Side-chain swaps in a minibinder for the HopJ type III effector protein

The binder covers a patch of the HopJ type III effector protein made of helical surface and adjoining loops, where nonpolar side chains lie among charged and polar ones. The binder has 90 residues and meets this patch with three helices and some loop residues. All structures and binding effects here are computed estimates that experiments would have to confirm.

Target sequence: MSNLNDFLARLHSGQHLFADTLAFIADGYDYQQSAFSNGPVENAAGQNEGSCKTLGLALLEGFSLEDTLLAFGEHYRAVLATPQGSDHGNIRALMNTGLAGVRFERQSLQRKA

Starting binder sequence: MARRRRLLSKEEFLREFRALLRLLREHGLDSPKTRKAFLRIARLTSRAEEGEFKLSPSEAEAMRRQAEAAIAERERGGGSGRRRRAAANV

Predicted starting complex, target first:
Amino acid sequence: MSNLNDFLARLHSGQHLFADTLAFIADGYDYQQSAFSNGPVENAAGQNEGSCKTLGLALLEGFSLEDTLLAFGEHYRAVLATPQGSDHGNIRALMNTGLAGVRFERQSLQRKA
Amino acid sequence: MARRRRLLSKEEFLREFRALLRLLREHGLDSPKTRKAFLRIARLTSRAEEGEFKLSPSEAEAMRRQAEAAIAERERGGGSGRRRRAAANV
């Protein structure tokens, strides 16, 4: 609980790196691949595993949309800098349709015992 | 009824992009206002075959650098305590 709260607080530094999110996940969660949809973006199991982990974390722990976007770190900042772009399709879809547009075939993360 | 395709002039796009830069400076990464401005531009550009105007690669890169600078400027000037705390502790 305090580790999660510390992680959430650090998201707002403006300097959060995606590697920091992945390290937090690896430390506290067991991961399994899952297919998932995110608005119009379809992701097969094993595809876009960074998004699979990050969106799985957000749904499991009940993140706000803003915290979820910040958890993508420098990739979210790159998307914000390129509103005309088409890369990072899962981040762009998340910005448009929110977490309500995200659906997993099965839960990608489970908290470690 | 907003079903007709809307022409996005380059001037209109640049105006919206400057508004996004202003919001990045004023409100940062985690504001719904910043996200709403981003989405307005993205919707205007992505659906209509979408680049009814063209950005050269150098223009697109310059825009990217401007947005990155706005983000960095806010973080340096937005009351980040780390650098200023180190100075105060000296």

Every swap is made in the binder. Each variant is built on, and compared with, the best design so far, called the template, which at first is the starting binder.

Q: How does predicted binding shift, if at all, with R64N and I71E together?

A: It shifts sharply downward. In the binder's third helix, R64 rests against target T82 and I71 against target R77. Asparagine shortens the first side chain and glutamate puts a charge on the second. Glutamate might seem a good partner for R77, but no reliable binding pose emerges, and the two swaps cannot be judged separately.

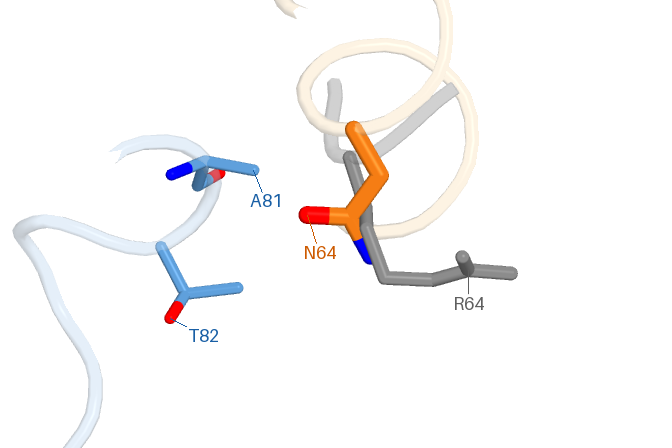
R64N overlaid on the template's pose near target A81 and T82, with the old side chain gray, the new one orange and target residues blue. Here and below, any dashes link polar atoms that lie close in one sampled model; the text counts only contacts that most of the models share.

Q: Say we put R35Q into the binder. Gain, loss, or no real change in predicted binding?

A: A large loss. R35, in the second helix, lies against target L65 and M95 and forms a salt bridge with target E66. Glutamine is shorter and neutral, and the variant's placement becomes uncertain. Arginine probably supplies both the reach and the charge this site needs.

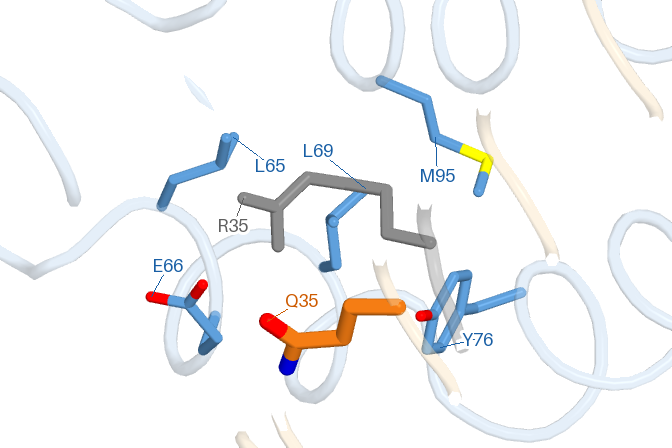
R35Q overlaid on the template's pose, with target L65, E66 and M95.

Q: Is binding predicted to be tighter or looser after L39M and I71S?

A: Much looser. L39, in the second helix, touches target M95 and N96. Methionine keeps that position nonpolar, while serine removes most of the bulk that I71 sets against target R77. No dependable pose remains, and this pair alone cannot show which swap is responsible.

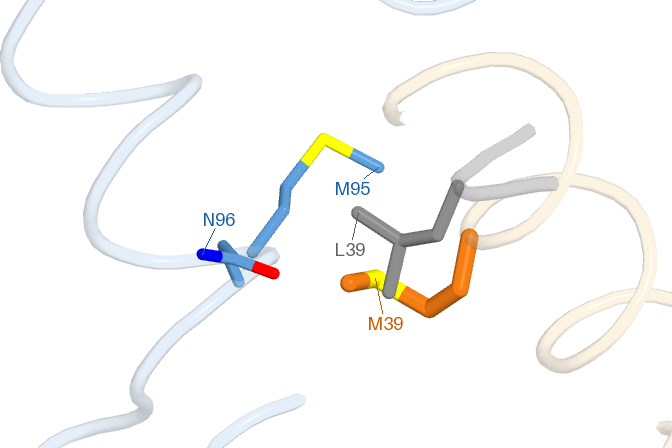
L39M overlaid on the template's pose, beside target M95 and N96.

Q: Is the D30N variant worth pursuing for binding?

A: No, it is predicted to bind far worse. D30, in the loop after the binder's first helix, hydrogen-bonds to target H12. Asparagine is nearly the same size but loses the charge and turns one accepting oxygen into a donor group. The pose becomes unreliable, suggesting that the carboxylate matters.

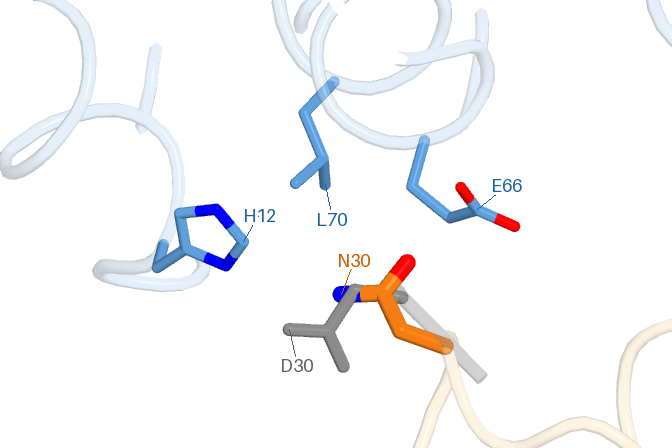
D30N overlaid on the template's pose, with target H12, E66 and L70.

Q: Which way does predicted binding move with L20G and D30E?

A: Downward. First-helix L20 touches target P83, whereas glycine holds no lasting contact and tends to destabilize helices. E30 keeps the charge but is longer, and it lies against target G14 instead of bonding to H12. The binder adopts a different pose, which either swap could cause.

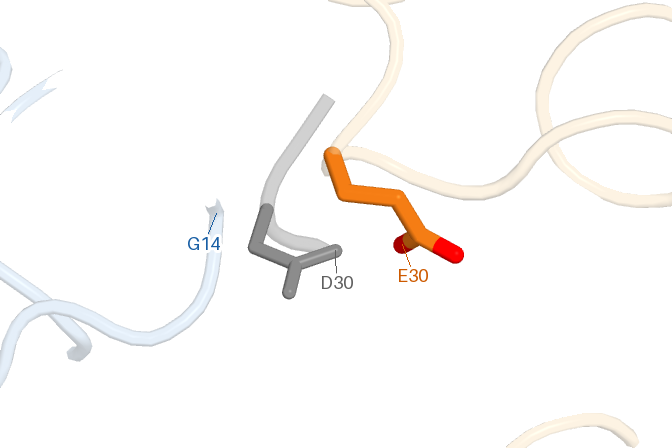
D30E near target G14, with the old binder overlaid on the new pose.

Q: Suppose the binder carries A67L. Is a gain, a loss or no real change expected?

A: A large loss. A67, in the third helix, sits against target A81. With leucine there is no trustworthy pose. Two alanines allow a close approach, so the larger side chain probably has too little room.

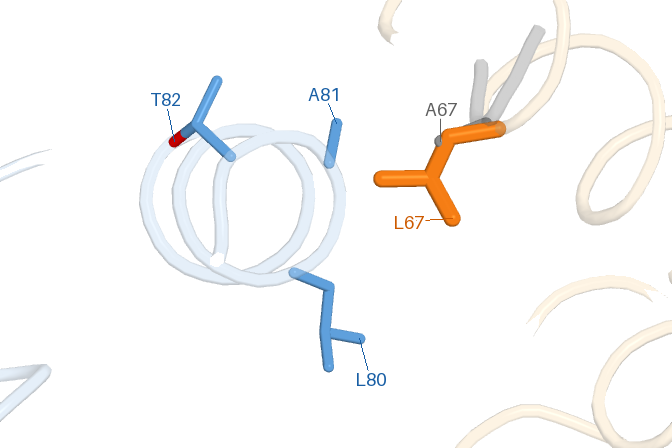
A67L overlaid on the template's pose, facing target L80, A81 and T82.

Q: Tighter or looser predicted binding after L39M alone?

A: Neither, really, and the template stays. Methionine touches target M95 and N96 just as leucine does, so a flexible nonpolar chain of similar size seems to serve equally well. This points to I71S as the likely trouble in the earlier pair, although I71S is not tested alone.

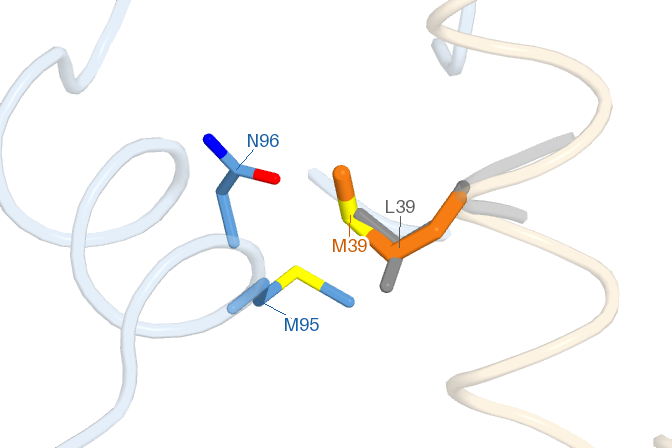
L39M beside target M95 and N96.

Q: Does F38Q merit pursuing for binding?

A: No, computed binding is far worse. From the second helix, F38 contacts target V79, L80, P83 and M95, a nonpolar cluster well suited to an aromatic ring. Glutamine is smaller and polar, and the binder finds no convincing placement, probably because that cluster loses its cover.

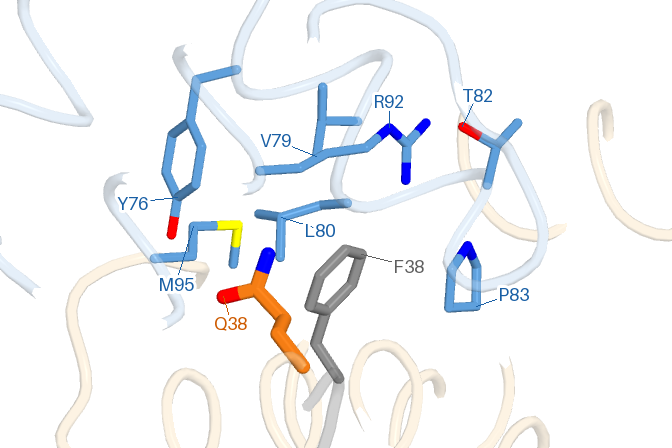
F38Q overlaid on the template's pose, among target V79, L80, P83 and M95.

Q: How does modelled binding shift, if at all, with F17Y and F38H?

A: It falls steeply. First-helix F17 and second-helix F38 both touch target P83. Tyrosine adds a hydroxyl to one ring, and histidine makes the other smaller and more polar. No reliable pose results. Added polarity around the proline is a plausible cause, but neither swap is isolated.

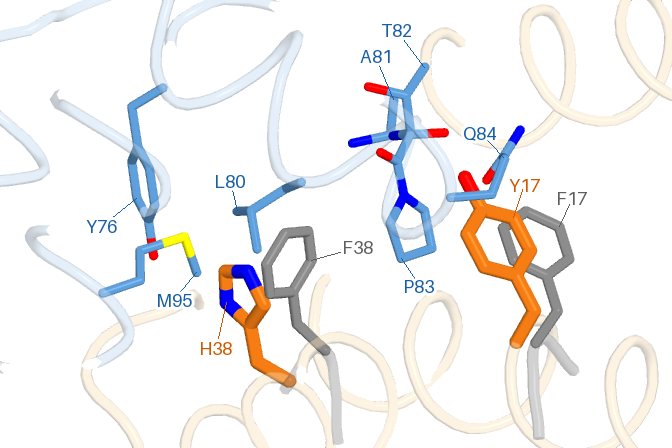
F17Y and F38H overlaid on the template's pose, around target L80, P83 and M95.

Q: Say we introduce L24P. Gain, loss, or no real change in predicted binding?

A: A large loss. L24 only grazes target L80, so the lost contact hardly explains why the pose becomes uncertain. More likely, proline, which lacks a backbone NH for helical hydrogen bonding, distorts the binder's first helix.

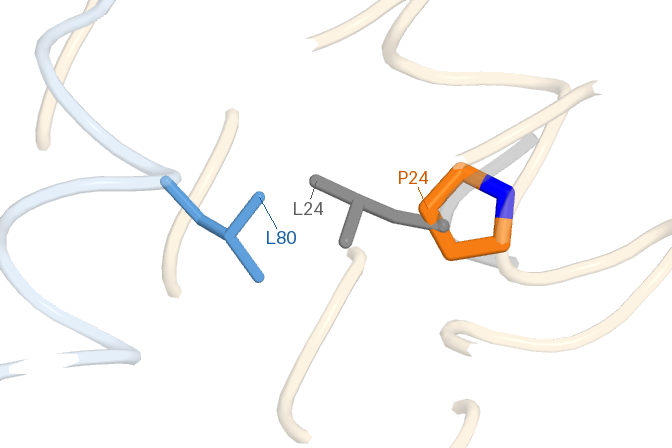
L24P overlaid on the template's pose, near target L80.

Q: Should we expect tighter or looser binding after L39Q?

A: Looser. Glutamine trades leucine's packing against target M95 and N96 for a hydrogen bond to the M95 backbone. Binder L29 also loses its backbone hydrogen bond to target Y76, and binder R35 loses touch with M95. Since methionine is tolerated here, nonpolar packing appears more valuable than the new bond.

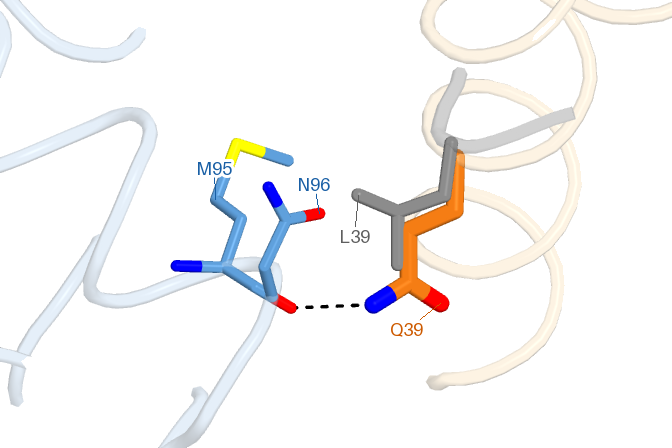
L39Q beside target M95 and N96.

Q: Is the variant with F17L and F38Q worth pursuing for binding?

A: No, it is predicted to bind far worse. Both binder rings that meet target P83 are gone, and no dependable pose is found. F38Q does comparable damage alone, so this says little about leucine at position 17.

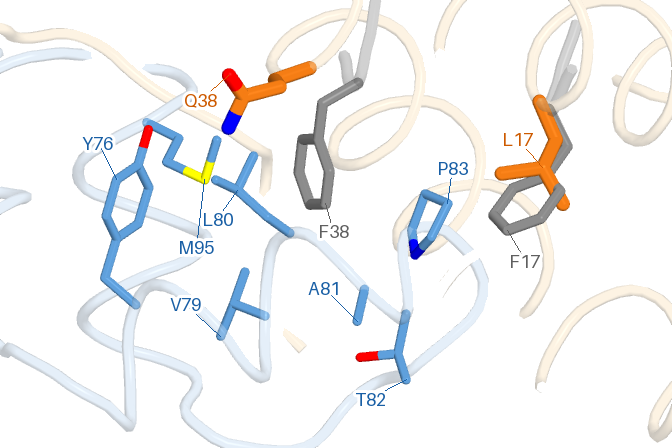
F17L and F38Q overlaid on the template's pose, around target V79, L80, P83 and M95.

Q: Does predicted binding shift with R64K, and if so, which way?

A: It hardly shifts, so the template is kept. Arginine rests against target T82, while lysine only brushes A81 and T82. Both are long and positively charged, and that particular contact seems able to loosen at little cost.

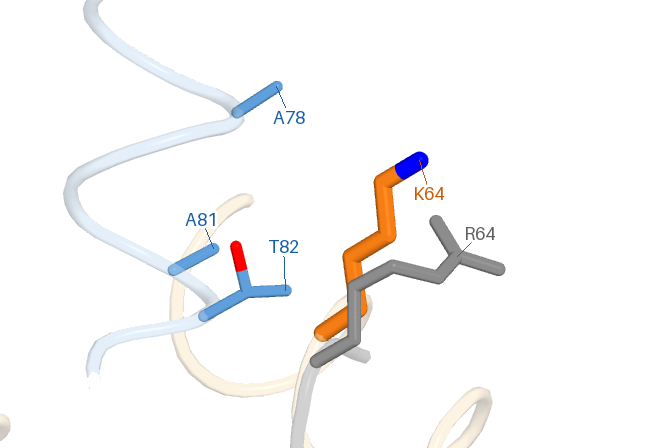
R64K near target A78, A81 and T82.

Q: Suppose we combine R35I and I41L. Gain, loss, or no real change in computed binding?

A: A large loss. Isoleucine cannot form the salt bridge that R35 makes with target E66, and leucine reshapes the second-helix contact with target P83. The pose is no longer reliable. R35Q makes position 35 the likelier cause, but I41L may contribute.

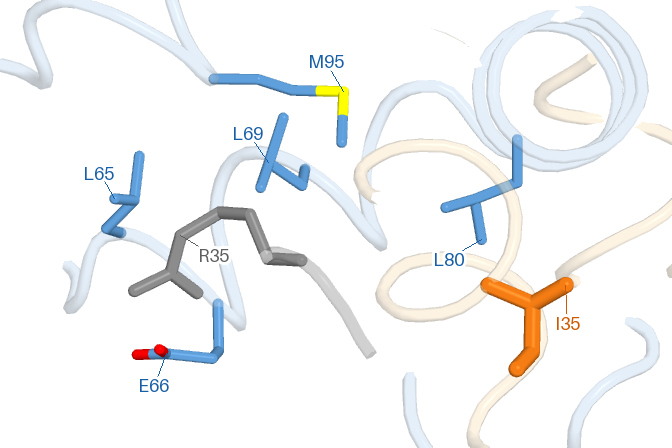
R35I overlaid on the template's pose, with target L65, E66 and M95.

Q: Tighter or looser predicted binding after T45S and E49K?

A: Tighter, and this variant becomes the template. Both positions are in the second helix. T45 only skims target P83 and Q84, whereas serine, a methyl group smaller, settles against Q84. Position 49 turns from negative to positive but has no persistent target contact in either form. A closer fit or the altered charge could help, and neither swap can be credited alone.

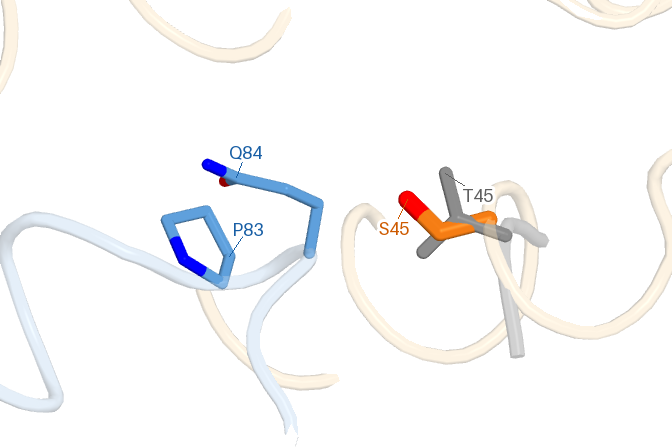
T45S beside target P83 and Q84.

Q: Is F13Y worth pursuing for binding?

A: Yes, it is predicted to bind better, and it joins T45S and E49K in the template. First-helix F13 lies against target Q84, yet tyrosine makes only glancing contact there. Meanwhile, binder K49 gains a hydrogen bond to the Q84 backbone. The benefit may therefore be indirect, with the added hydroxyl changing how neighboring side chains settle.

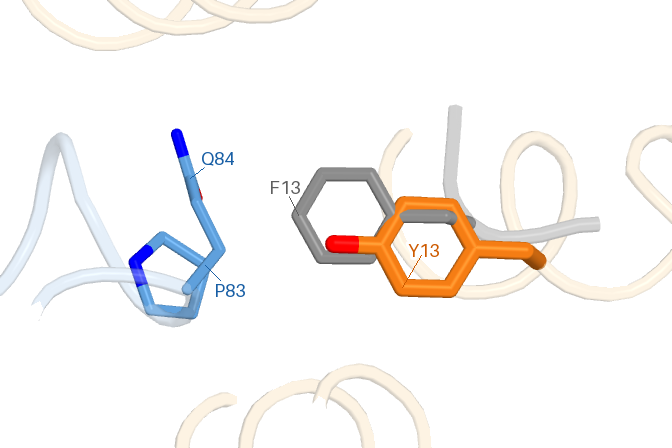
F13Y near target P83 and Q84.

Q: How does predicted binding shift, if at all, with S46K?

A: It drops sharply. Neither serine nor lysine at this second-helix position keeps a target contact, but the pose moves. Binder Y13 gains a hydrogen bond to target Q84, and binder F17 and L21 reach target A81 and L80, respectively. Binder L29, however, loses its backbone bond to Y76 and its packing against R77 and L80. Those losses seem to outweigh the gains, though the contacts do not explain why lysine moves the binder.

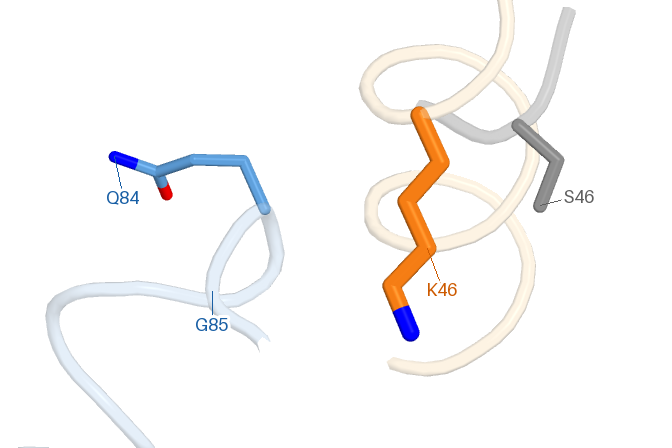
S46K near target Q84 and G85.

Q: Say we place R35Y in the binder. Gain, loss, or no real change in predicted binding?

A: A large loss. Tyrosine offers bulk for target L65 and M95 but no positive charge for E66, and no credible pose is found. As with glutamine and isoleucine, the missing salt bridge is a likely reason, though shape may also matter.

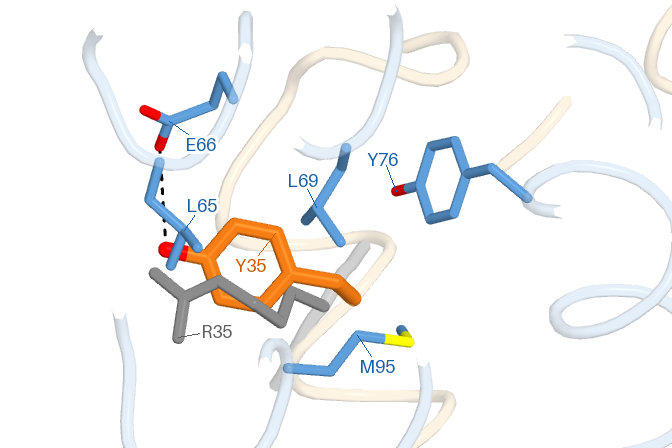
R35Y overlaid on the template's pose, with target L65, E66 and M95.

The best design overall carries F13Y, T45S and E49K. It is predicted to bind far better than the starting binder, and its interface is modelled with confidence.

Final binder sequence: MARRRRLLSKEEYLREFRALLRLLREHGLDSPKTRKAFLRIARLSSRAKEGEFKLSPSEAEAMRRQAEAAIAERERGGGSGRRRRAAANV

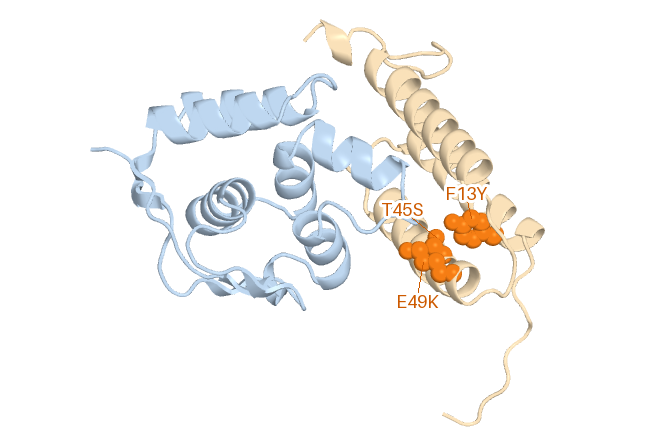
The final complex, with the target pale blue, the binder pale orange and the side chains that differ from the start shown as orange spheres.

The predictions favor nonpolar cover for target V79, L80, P83 and M95, centered on binder F38, with F17, I41 and A42 around the proline. They favor arginine at binder position 35 for target E66, aspartate at 30 for target H12, and leucine or methionine at 39. The third helix does best with a small residue at 67, accepts arginine or lysine at 64, and probably needs nonpolar bulk at 71. Near target Q84, the favored combination is binder Y13, S45 and K49.

The predictions argue against neutral replacements for binder R35 or D30, polar residues at 38 or 39, bulk at 67, proline at 24 and lysine at 46. They also favor preserving the backbone hydrogen bond from binder L29 to target Y76, since variants that lose it fare worse even when they gain contacts elsewhere.